Client: The target is vertebrate bis(5'-adenosyl)-triphosphatase.

Target sequence: MSLRFGQHLIKPSVIFFRSELSFALVNRKPVVPGHVLVCPLRPANRFRELRPEEVSDLFTTVQKVASVVESHFGGTSLTISIQDGPEAGQTVKHVHVHILPRRAGDFKRNDQIYEELQDHDKEGQDTPDKWRSEEDMEKEAAALRECF

Starting minibinder: QTVEEFAQEILAEHEALAKAGASQSERNAFIEEKFEEMDALFEEQGISEEESMRILFDVLFRMYDIEAAYRQ

A model of the two together, with the target as the first chain:
């Protein structure tokens, strides 16, 4: 099958980085500018299912990608999170690490980002008006590819 | 035709597009079309999903390396 994120087919043009065992893609519904995802290539559903080499590769990749997006989007901090399991808000059955560049004043409360992540998943599942265009996603991915 | 032979052909076609100054939209459409064709070849030859993903990512990032060499 084509490139996949869980059960979803993804266009090659939204992918901006890969390591040996992981890949990074831009988000259709970013919560903040620079909200990207890093996933293992193997579509494991839960974090505990990752092999040790996949965990190591994933978080080395997360560290590299996070540095790039923080700089590119003018952030000064990072929120990095995994929603592992349905009670944590996981809606796609593929381990994915959220990387969110942060800056002073982006939210009223620093921990509000977690509410925004939950609301983003609930609101956006079938709500196309919150989706950015494919062209915007492709432009962002192309720009980010140049940063590595 | 083997997967490796097809991959080499699409890399060459993609390089020709990059060299000719094809737009990002044109290159993206080419990649999407050829990856759909590779998927059909994977299925015909019984290549596992995990191996298919690895091959597609290898080809994709070789294409992106080629694009970087020719500049937009």
């Amino acid at each position: 099958m084509s490139l996949r994120f869980g059960q979803h087919l993804i266009k090659p043009s939204v992918i901006f980085f890969r390591s040996e065992l992981s890949f990074a893609l831009v988000n259709r519904k970013p919560v903040v500018p620079g909200h990207v995802l890093v996933c293992p290539l193997r579509p494991a559903n839960r974090f505990r299912e990752l092999r040790p080499e996949e965990v190591s590769d994933l978080f080395t990749t997360v560290q590299k990608v996070a540095s790039v997006v923080e700089s590119h989007f003018g952030g000064t901090s990072l929120t990095i999170s995994i929603q592992d399991g349905p009670e944590a808000g996981q809606t796609v059955k593929h381990v994915h690490v959220h990387i969110l560049p942060r800056r002073a004043g982006d939210f009223k409360r620093n921990d509000q980002i977690y509410e925004e992540l939950q609301d983003h998943d609930k609101e956006g599942q079938d709500t196309p008006d919150k989706w950015r265009s494919e062209e915007d996603m492709e432009k962002e991915a192309a720009a980010l590819r140049e940063c590595f | 035709q083997t997967v490796e032979e097809f991959a080499q052909e699409i890399l060459a076609e993609h390089e020709a597009l990059a060299k000719a100054g094809a737009s990002q939209s044109e290159r993206n459409a080419f990649i999407e079309e050829k990856f759909e064709e590779m998927d059909a070849l994977f299925e015909e030859q019984g290549i596992s999903e995990e191996e298919s993903m690895r091959i597609l990512f290898d080809v994709l990032f070789r294409m992106y390396d080629i694009e970087a060499a020719y500049r937009q």

Consultant: All structures and outcomes discussed here are computed predictions, and none has been measured.

Client: The first trial is D39S, in the binder's second helix. What happens?

Consultant: Predicted stability is essentially unchanged. Binder D39 rests against target S2 and hydrogen bonds to both its side chain and backbone. Serine keeps only the side-chain bond, which suggests the other contacts add little. The starting design remains the parent sequence.

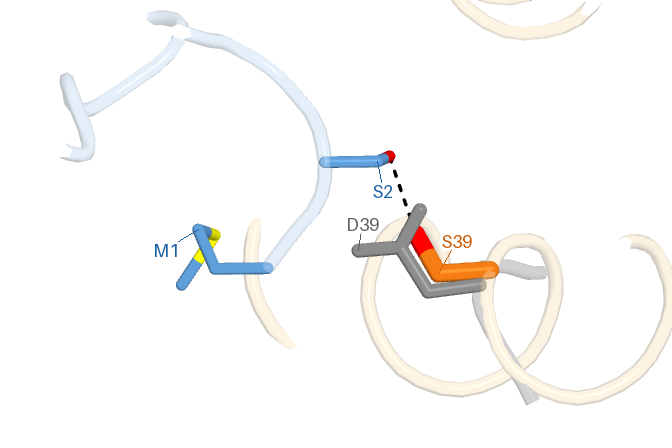
D39S beside target M1 and S2, with the old side chain in gray, the new one in orange and target residues in blue. Only one of the repeated predictions is pictured each time, with dashes for its possible hydrogen bonds; a bond that most other predictions lack is treated as absent in the text.

Client: What about E32G, in the same helix?

Consultant: It is predicted to destabilize the complex, so the parent keeps glutamate. Binder E32 lies against target K11, though also near the like-charged E138. Glycine makes no lasting contact and favors helices poorly, costs that probably outweigh any relief from repulsion.

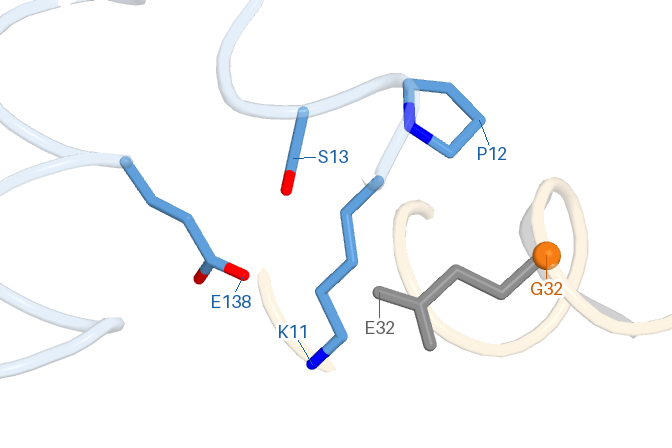
E32G with target K11, P12, S13 and E138.

Client: And F61Y, in the third helix?

Consultant: The prediction is a strongly destabilized complex, and the mutation is dropped. Binder F61 covers target I15, F16, F17 and R18. Tyrosine hydrogen bonds to the backbone of F16 and F17 but stops packing against I15 and F16. The new bonds apparently cannot repay the lost nonpolar contact.

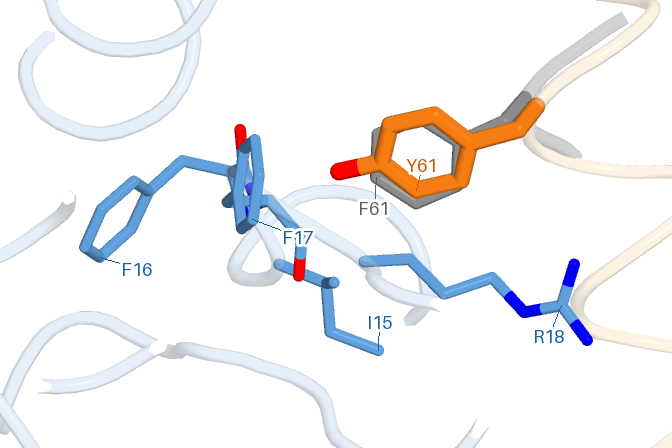
F61Y with target I15, F16, F17 and R18.

Client: How does D58E fare, one turn back along that helix?

Consultant: It leaves predicted stability about level and is not adopted. Binder D58 forms a salt bridge with target R18, whereas the longer glutamate only grazes it. A backbone hydrogen bond between binder F57 and R18 also disappears, so neither link seems decisive.

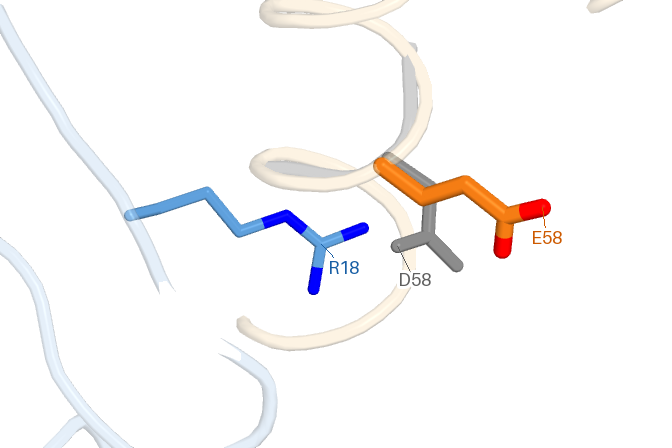
D58E beside target R18.

Client: What does the neighboring F57M do?

Consultant: This mutation is predicted to stabilize the complex, and it joins the parent sequence. Binder F57 sits among target L3, I15, R18, F23 and L41. Methionine keeps all but L3, along with the backbone hydrogen bond to R18. Binder M53 also reaches target F23, and binder D39 bonds to the backbone of target M1. A flexible nonpolar chain may suit this largely hydrophobic patch better than a rigid ring, letting its neighbors settle in.

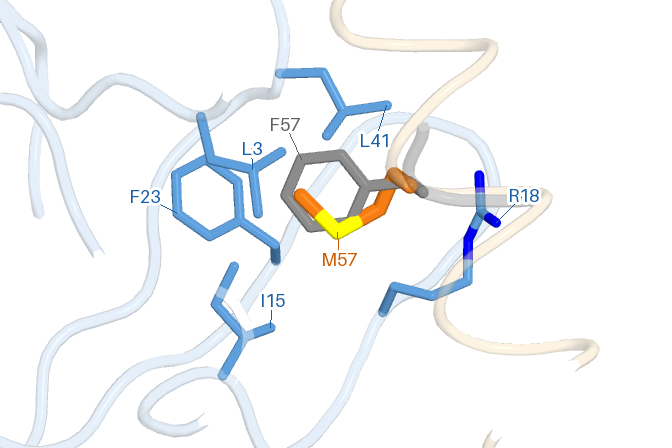
F57M among target L3, I15, R18, F23 and L41.

Client: With M57 in place, what about Y64F, further along the third helix?

Consultant: The complex is predicted to be about as stable as before, so tyrosine stays. Binder Y64 hydrogen bonds to target R145 and the backbone of P12. Phenylalanine loses both bonds but still leans on R145, while binder M57 picks up target L3. The hydroxyl looks dispensable.

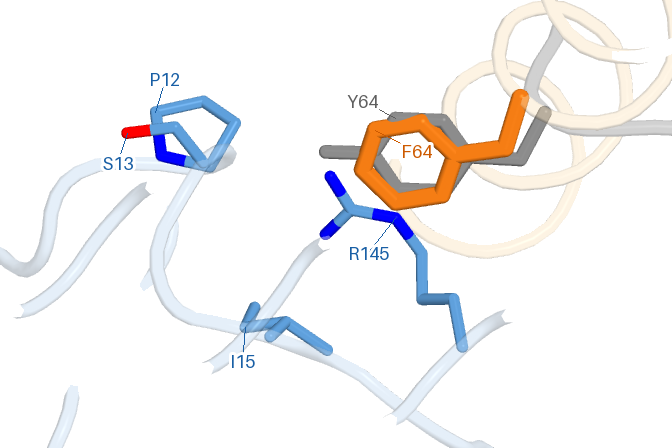
Y64F with target P12, S13, I15 and R145.

Client: Does F61Y behave differently on this parent sequence?

Consultant: Again it is predicted to destabilize the complex, plainly though less severely, and F61 is retained. Of phenylalanine's contacts with target I15, F16, F17 and R18, tyrosine keeps only R18. The added hydroxyl seems to prevent the ring from seating on the nonpolar surface.

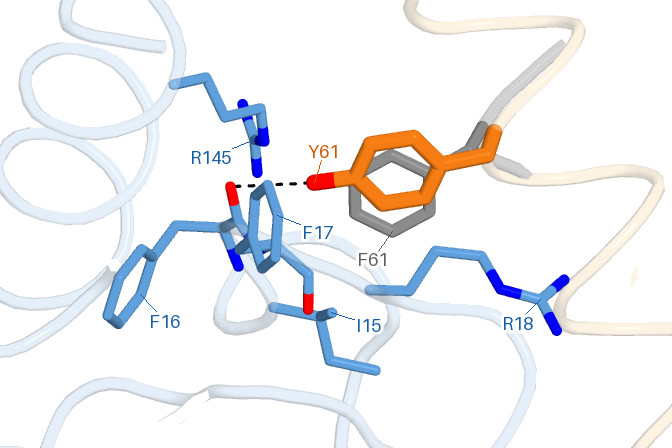
F61Y on the M57 parent, with target I15, F16, F17, R18 and R145.

Client: What comes of R71S, in the binder's tail?

Consultant: There is no appreciable predicted change, and the parent stands. Binder R71 makes a salt bridge with target E146, while serine has no persistent partner. A charge pair on a loose end probably contributes little because water competes for both partners.

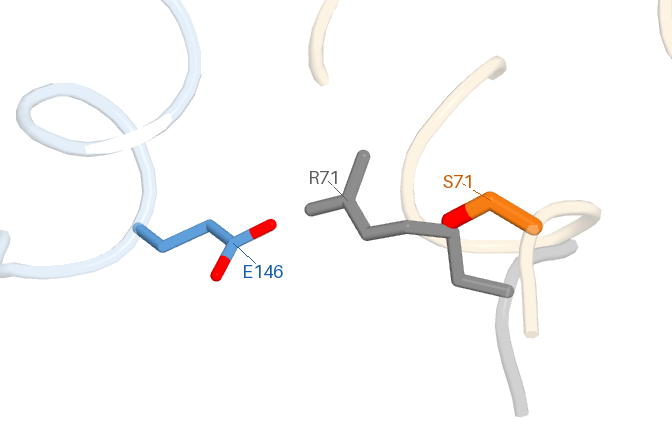
R71S near target E146.

Client: And M57Y?

Consultant: Tyrosine is predicted to destabilize the complex greatly, so methionine remains. It touches target I15, F23 and L41, as methionine does, and adds L3. However, the packing and backbone bond with R18 go, and binder M53 loses target F23. Since phenylalanine is workable here, a poorly accommodated hydroxyl may compound the ring's bulk.

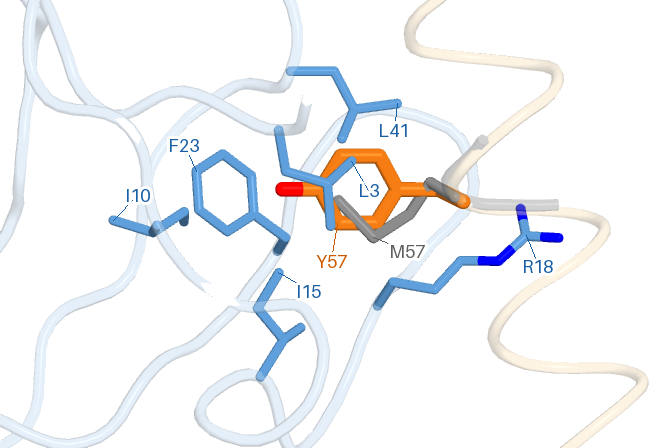
M57Y among target L3, I10, I15, R18, F23 and L41.

Client: How about F61N?

Consultant: A large destabilization of the complex is predicted, and it is discarded. Asparagine holds on to target R18 but gives up I15, F16 and F17, although binder M57 gains target L3. Together with the tyrosine trials, this points to a need for a large, wholly nonpolar side chain.

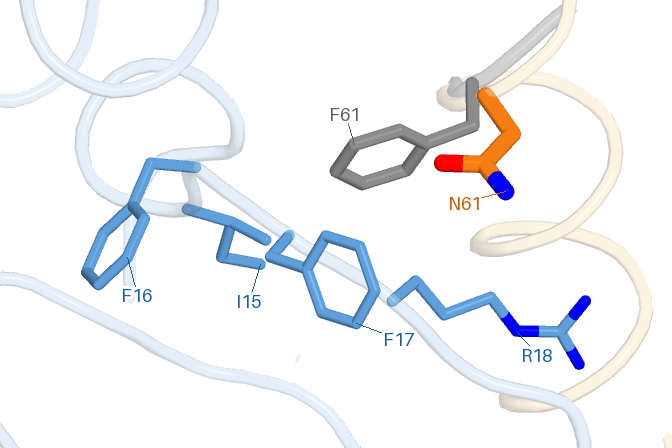
F61N with target I15, F16, F17 and R18.

Client: What happens with M57S?

Consultant: It is predicted to destabilize the complex sharply and is not carried forward. Serine reaches only target L41, abandoning methionine's contacts with I15, R18 and F23. Binder F35 also loses target L3, while binder M53 gains target R4. A short polar group probably leaves the hydrophobic patch underfilled.

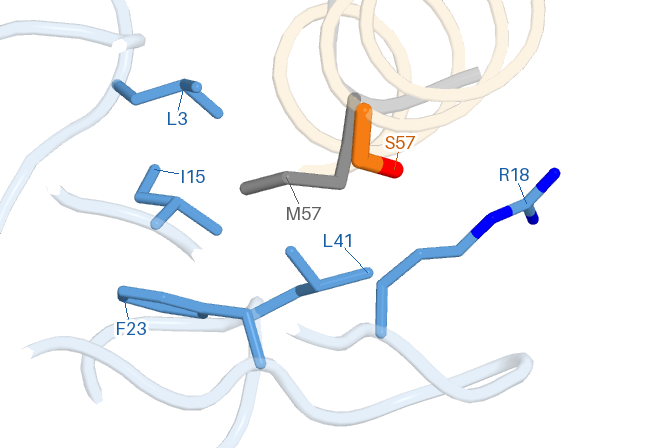
M57S among target L3, I15, R18, F23 and L41.

Client: What about Q24L, near the start of the second helix?

Consultant: Leucine is predicted to stabilize the complex, so the parent sequence now carries L24 and M57. Binder Q24 merely brushes target E138, A142 and R145. Leucine nestles against K139 and A142 on that target helix. Alanine's methyl and lysine's hydrocarbon stem plausibly offer a small nonpolar seat that glutamine leaves unused.

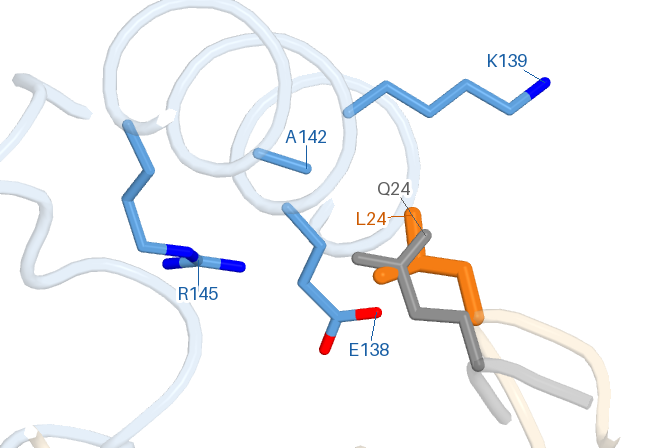
Q24L facing target E138, K139, A142 and R145.

Client: And L24F at that same position?

Consultant: That is predicted to destabilize the complex, and leucine stays. The ring keeps target A142 but trades K139 for E138. Binder E32 gains target P12, while the binder's own E50 and E54 bring like charges together. Shape seems to matter here as well as hydrophobicity.

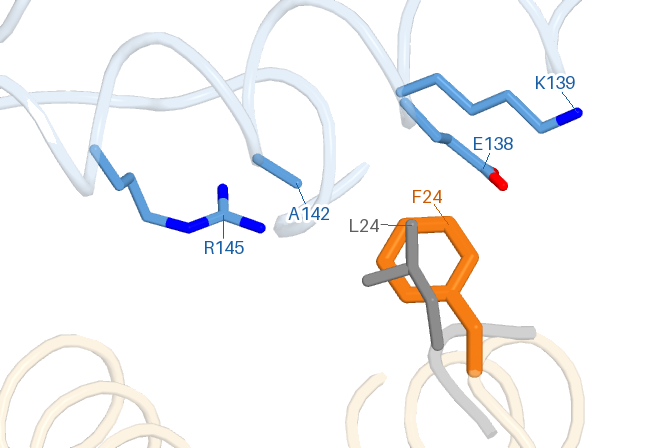
L24F facing target E138, K139, A142 and R145.

Client: What does L60V do in the third helix?

Consultant: The complex is predicted to be destabilized, so L60 is kept. Leucine spans target P12 and I15, but the shorter valine reaches only P12. Binder L24 and N28 also lose their packing on the target, though binder Y64 gains a bond to the backbone of target S13. Leucine's reach may help seat both helices.

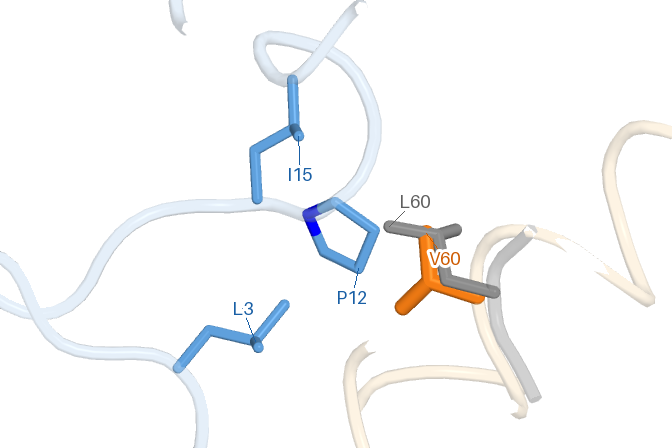
L60V with target L3, P12 and I15.

Client: How does N28Y fare in the second helix?

Consultant: It is predicted to destabilize the complex and is set aside. Binder N28 rests on target S13. Tyrosine keeps that contact, adds E138 and hydrogen bonds to R145. Yet binder L24 leaves target K139 and A142, and binder E32 loses the salt bridge it makes with target K11 in this parent. The bulky ring appears to gain contacts at its neighbors' expense.

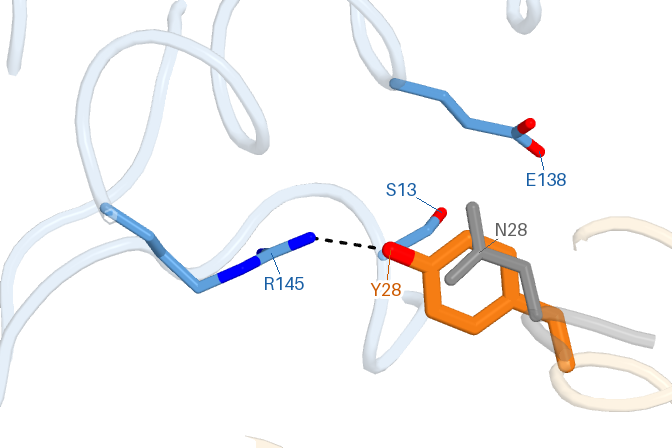
N28Y with target S13, E138 and R145.

Client: And F35Q, two turns further on?

Consultant: Glutamine is predicted to destabilize the complex severely, so the parent is unchanged. Binder F35 bridges target L3 and P12, whereas glutamine meets S2 and L9 and the binder shifts position. Binder L24 slides onto target E134, E135 and E138, and binder N28 leaves target S13. The ring likely anchors the binder's placement.

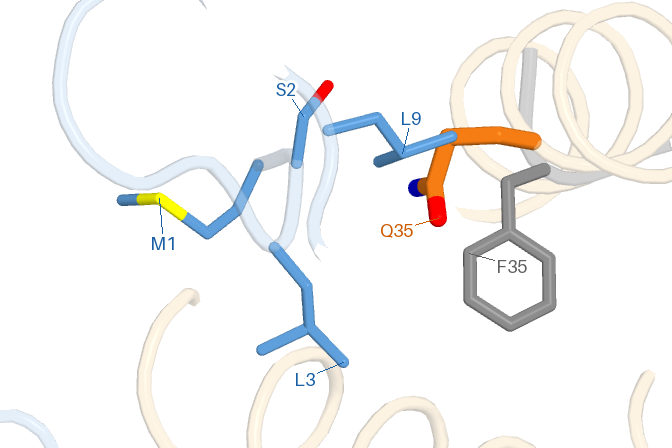
F35Q with target M1, S2, L3 and L9, with the old binder laid onto the new pose.

Client: What about L60D?

Consultant: The mutation is predicted to destabilize the complex heavily and is rejected. No reliable binding arrangement emerges, so aspartate's contacts cannot be described. Putting a short, charged group where leucine meets target P12 and I15 would presumably sacrifice packing and strip water from the charge.

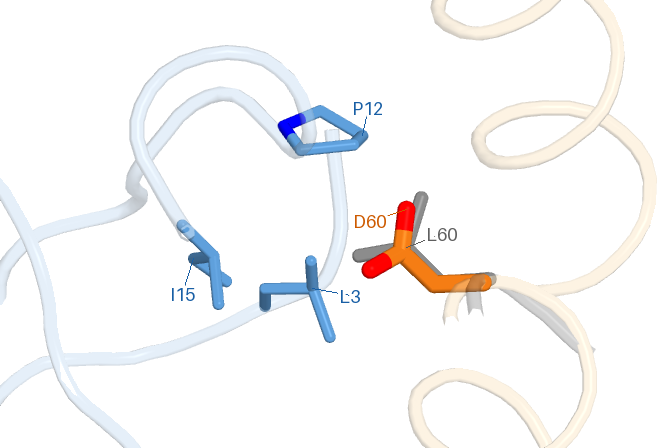
L60D with target L3, P12 and I15, with the variant laid onto the earlier design's pose.

Client: And E32I?

Consultant: Isoleucine is predicted to destabilize the complex, and glutamate stays. It preserves the packing against target K11 and adds P12, but cannot form the salt bridge. Given the glycine trial too, this site seems to prefer a side chain that can both lie along the lysine and pair with its charge.

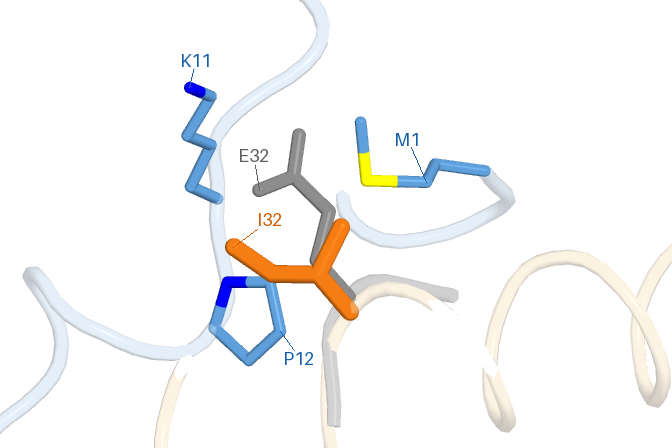
E32I with target M1, K11 and P12.

Client: Which design is best overall?

Consultant: The one carrying F57M and Q24L. Its complex is predicted to be much more stable than the starting one, with a confidently modelled interface.

Final sequence: QTVEEFAQEILAEHEALAKAGASLSERNAFIEEKFEEMDALFEEQGISEEESMRILMDVLFRMYDIEAAYRQ

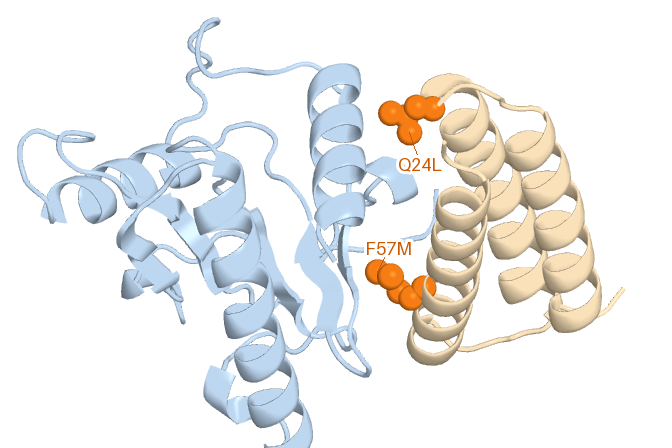
The whole final complex, with the target in pale blue, the binder in pale orange and the side chains that differ from the start as orange spheres.

Client: So what does this target want from a binder?

Consultant: The predictions favor well-fitted nonpolar side chains at the core. That means phenylalanine at binder position 35 across target L3 and P12, flexible methionine at 57 against I15, F23 and L41, leucine at 60 over P12 and I15, and phenylalanine at 61 along I15 to R18. Around that core, they favor leucine at binder position 24 against target K139 and A142, compact asparagine at 28 beside S13, and glutamate at 32 beside K11.

The polar contacts of binder positions 39, 58, 64 and 71 matter less, at least when altered singly. The predictions argue against polar or shortened side chains in the core, tyrosine at 57 or 61, bulky rings at 24 or 28, and new hydrogen bonds that come at the cost of existing packing.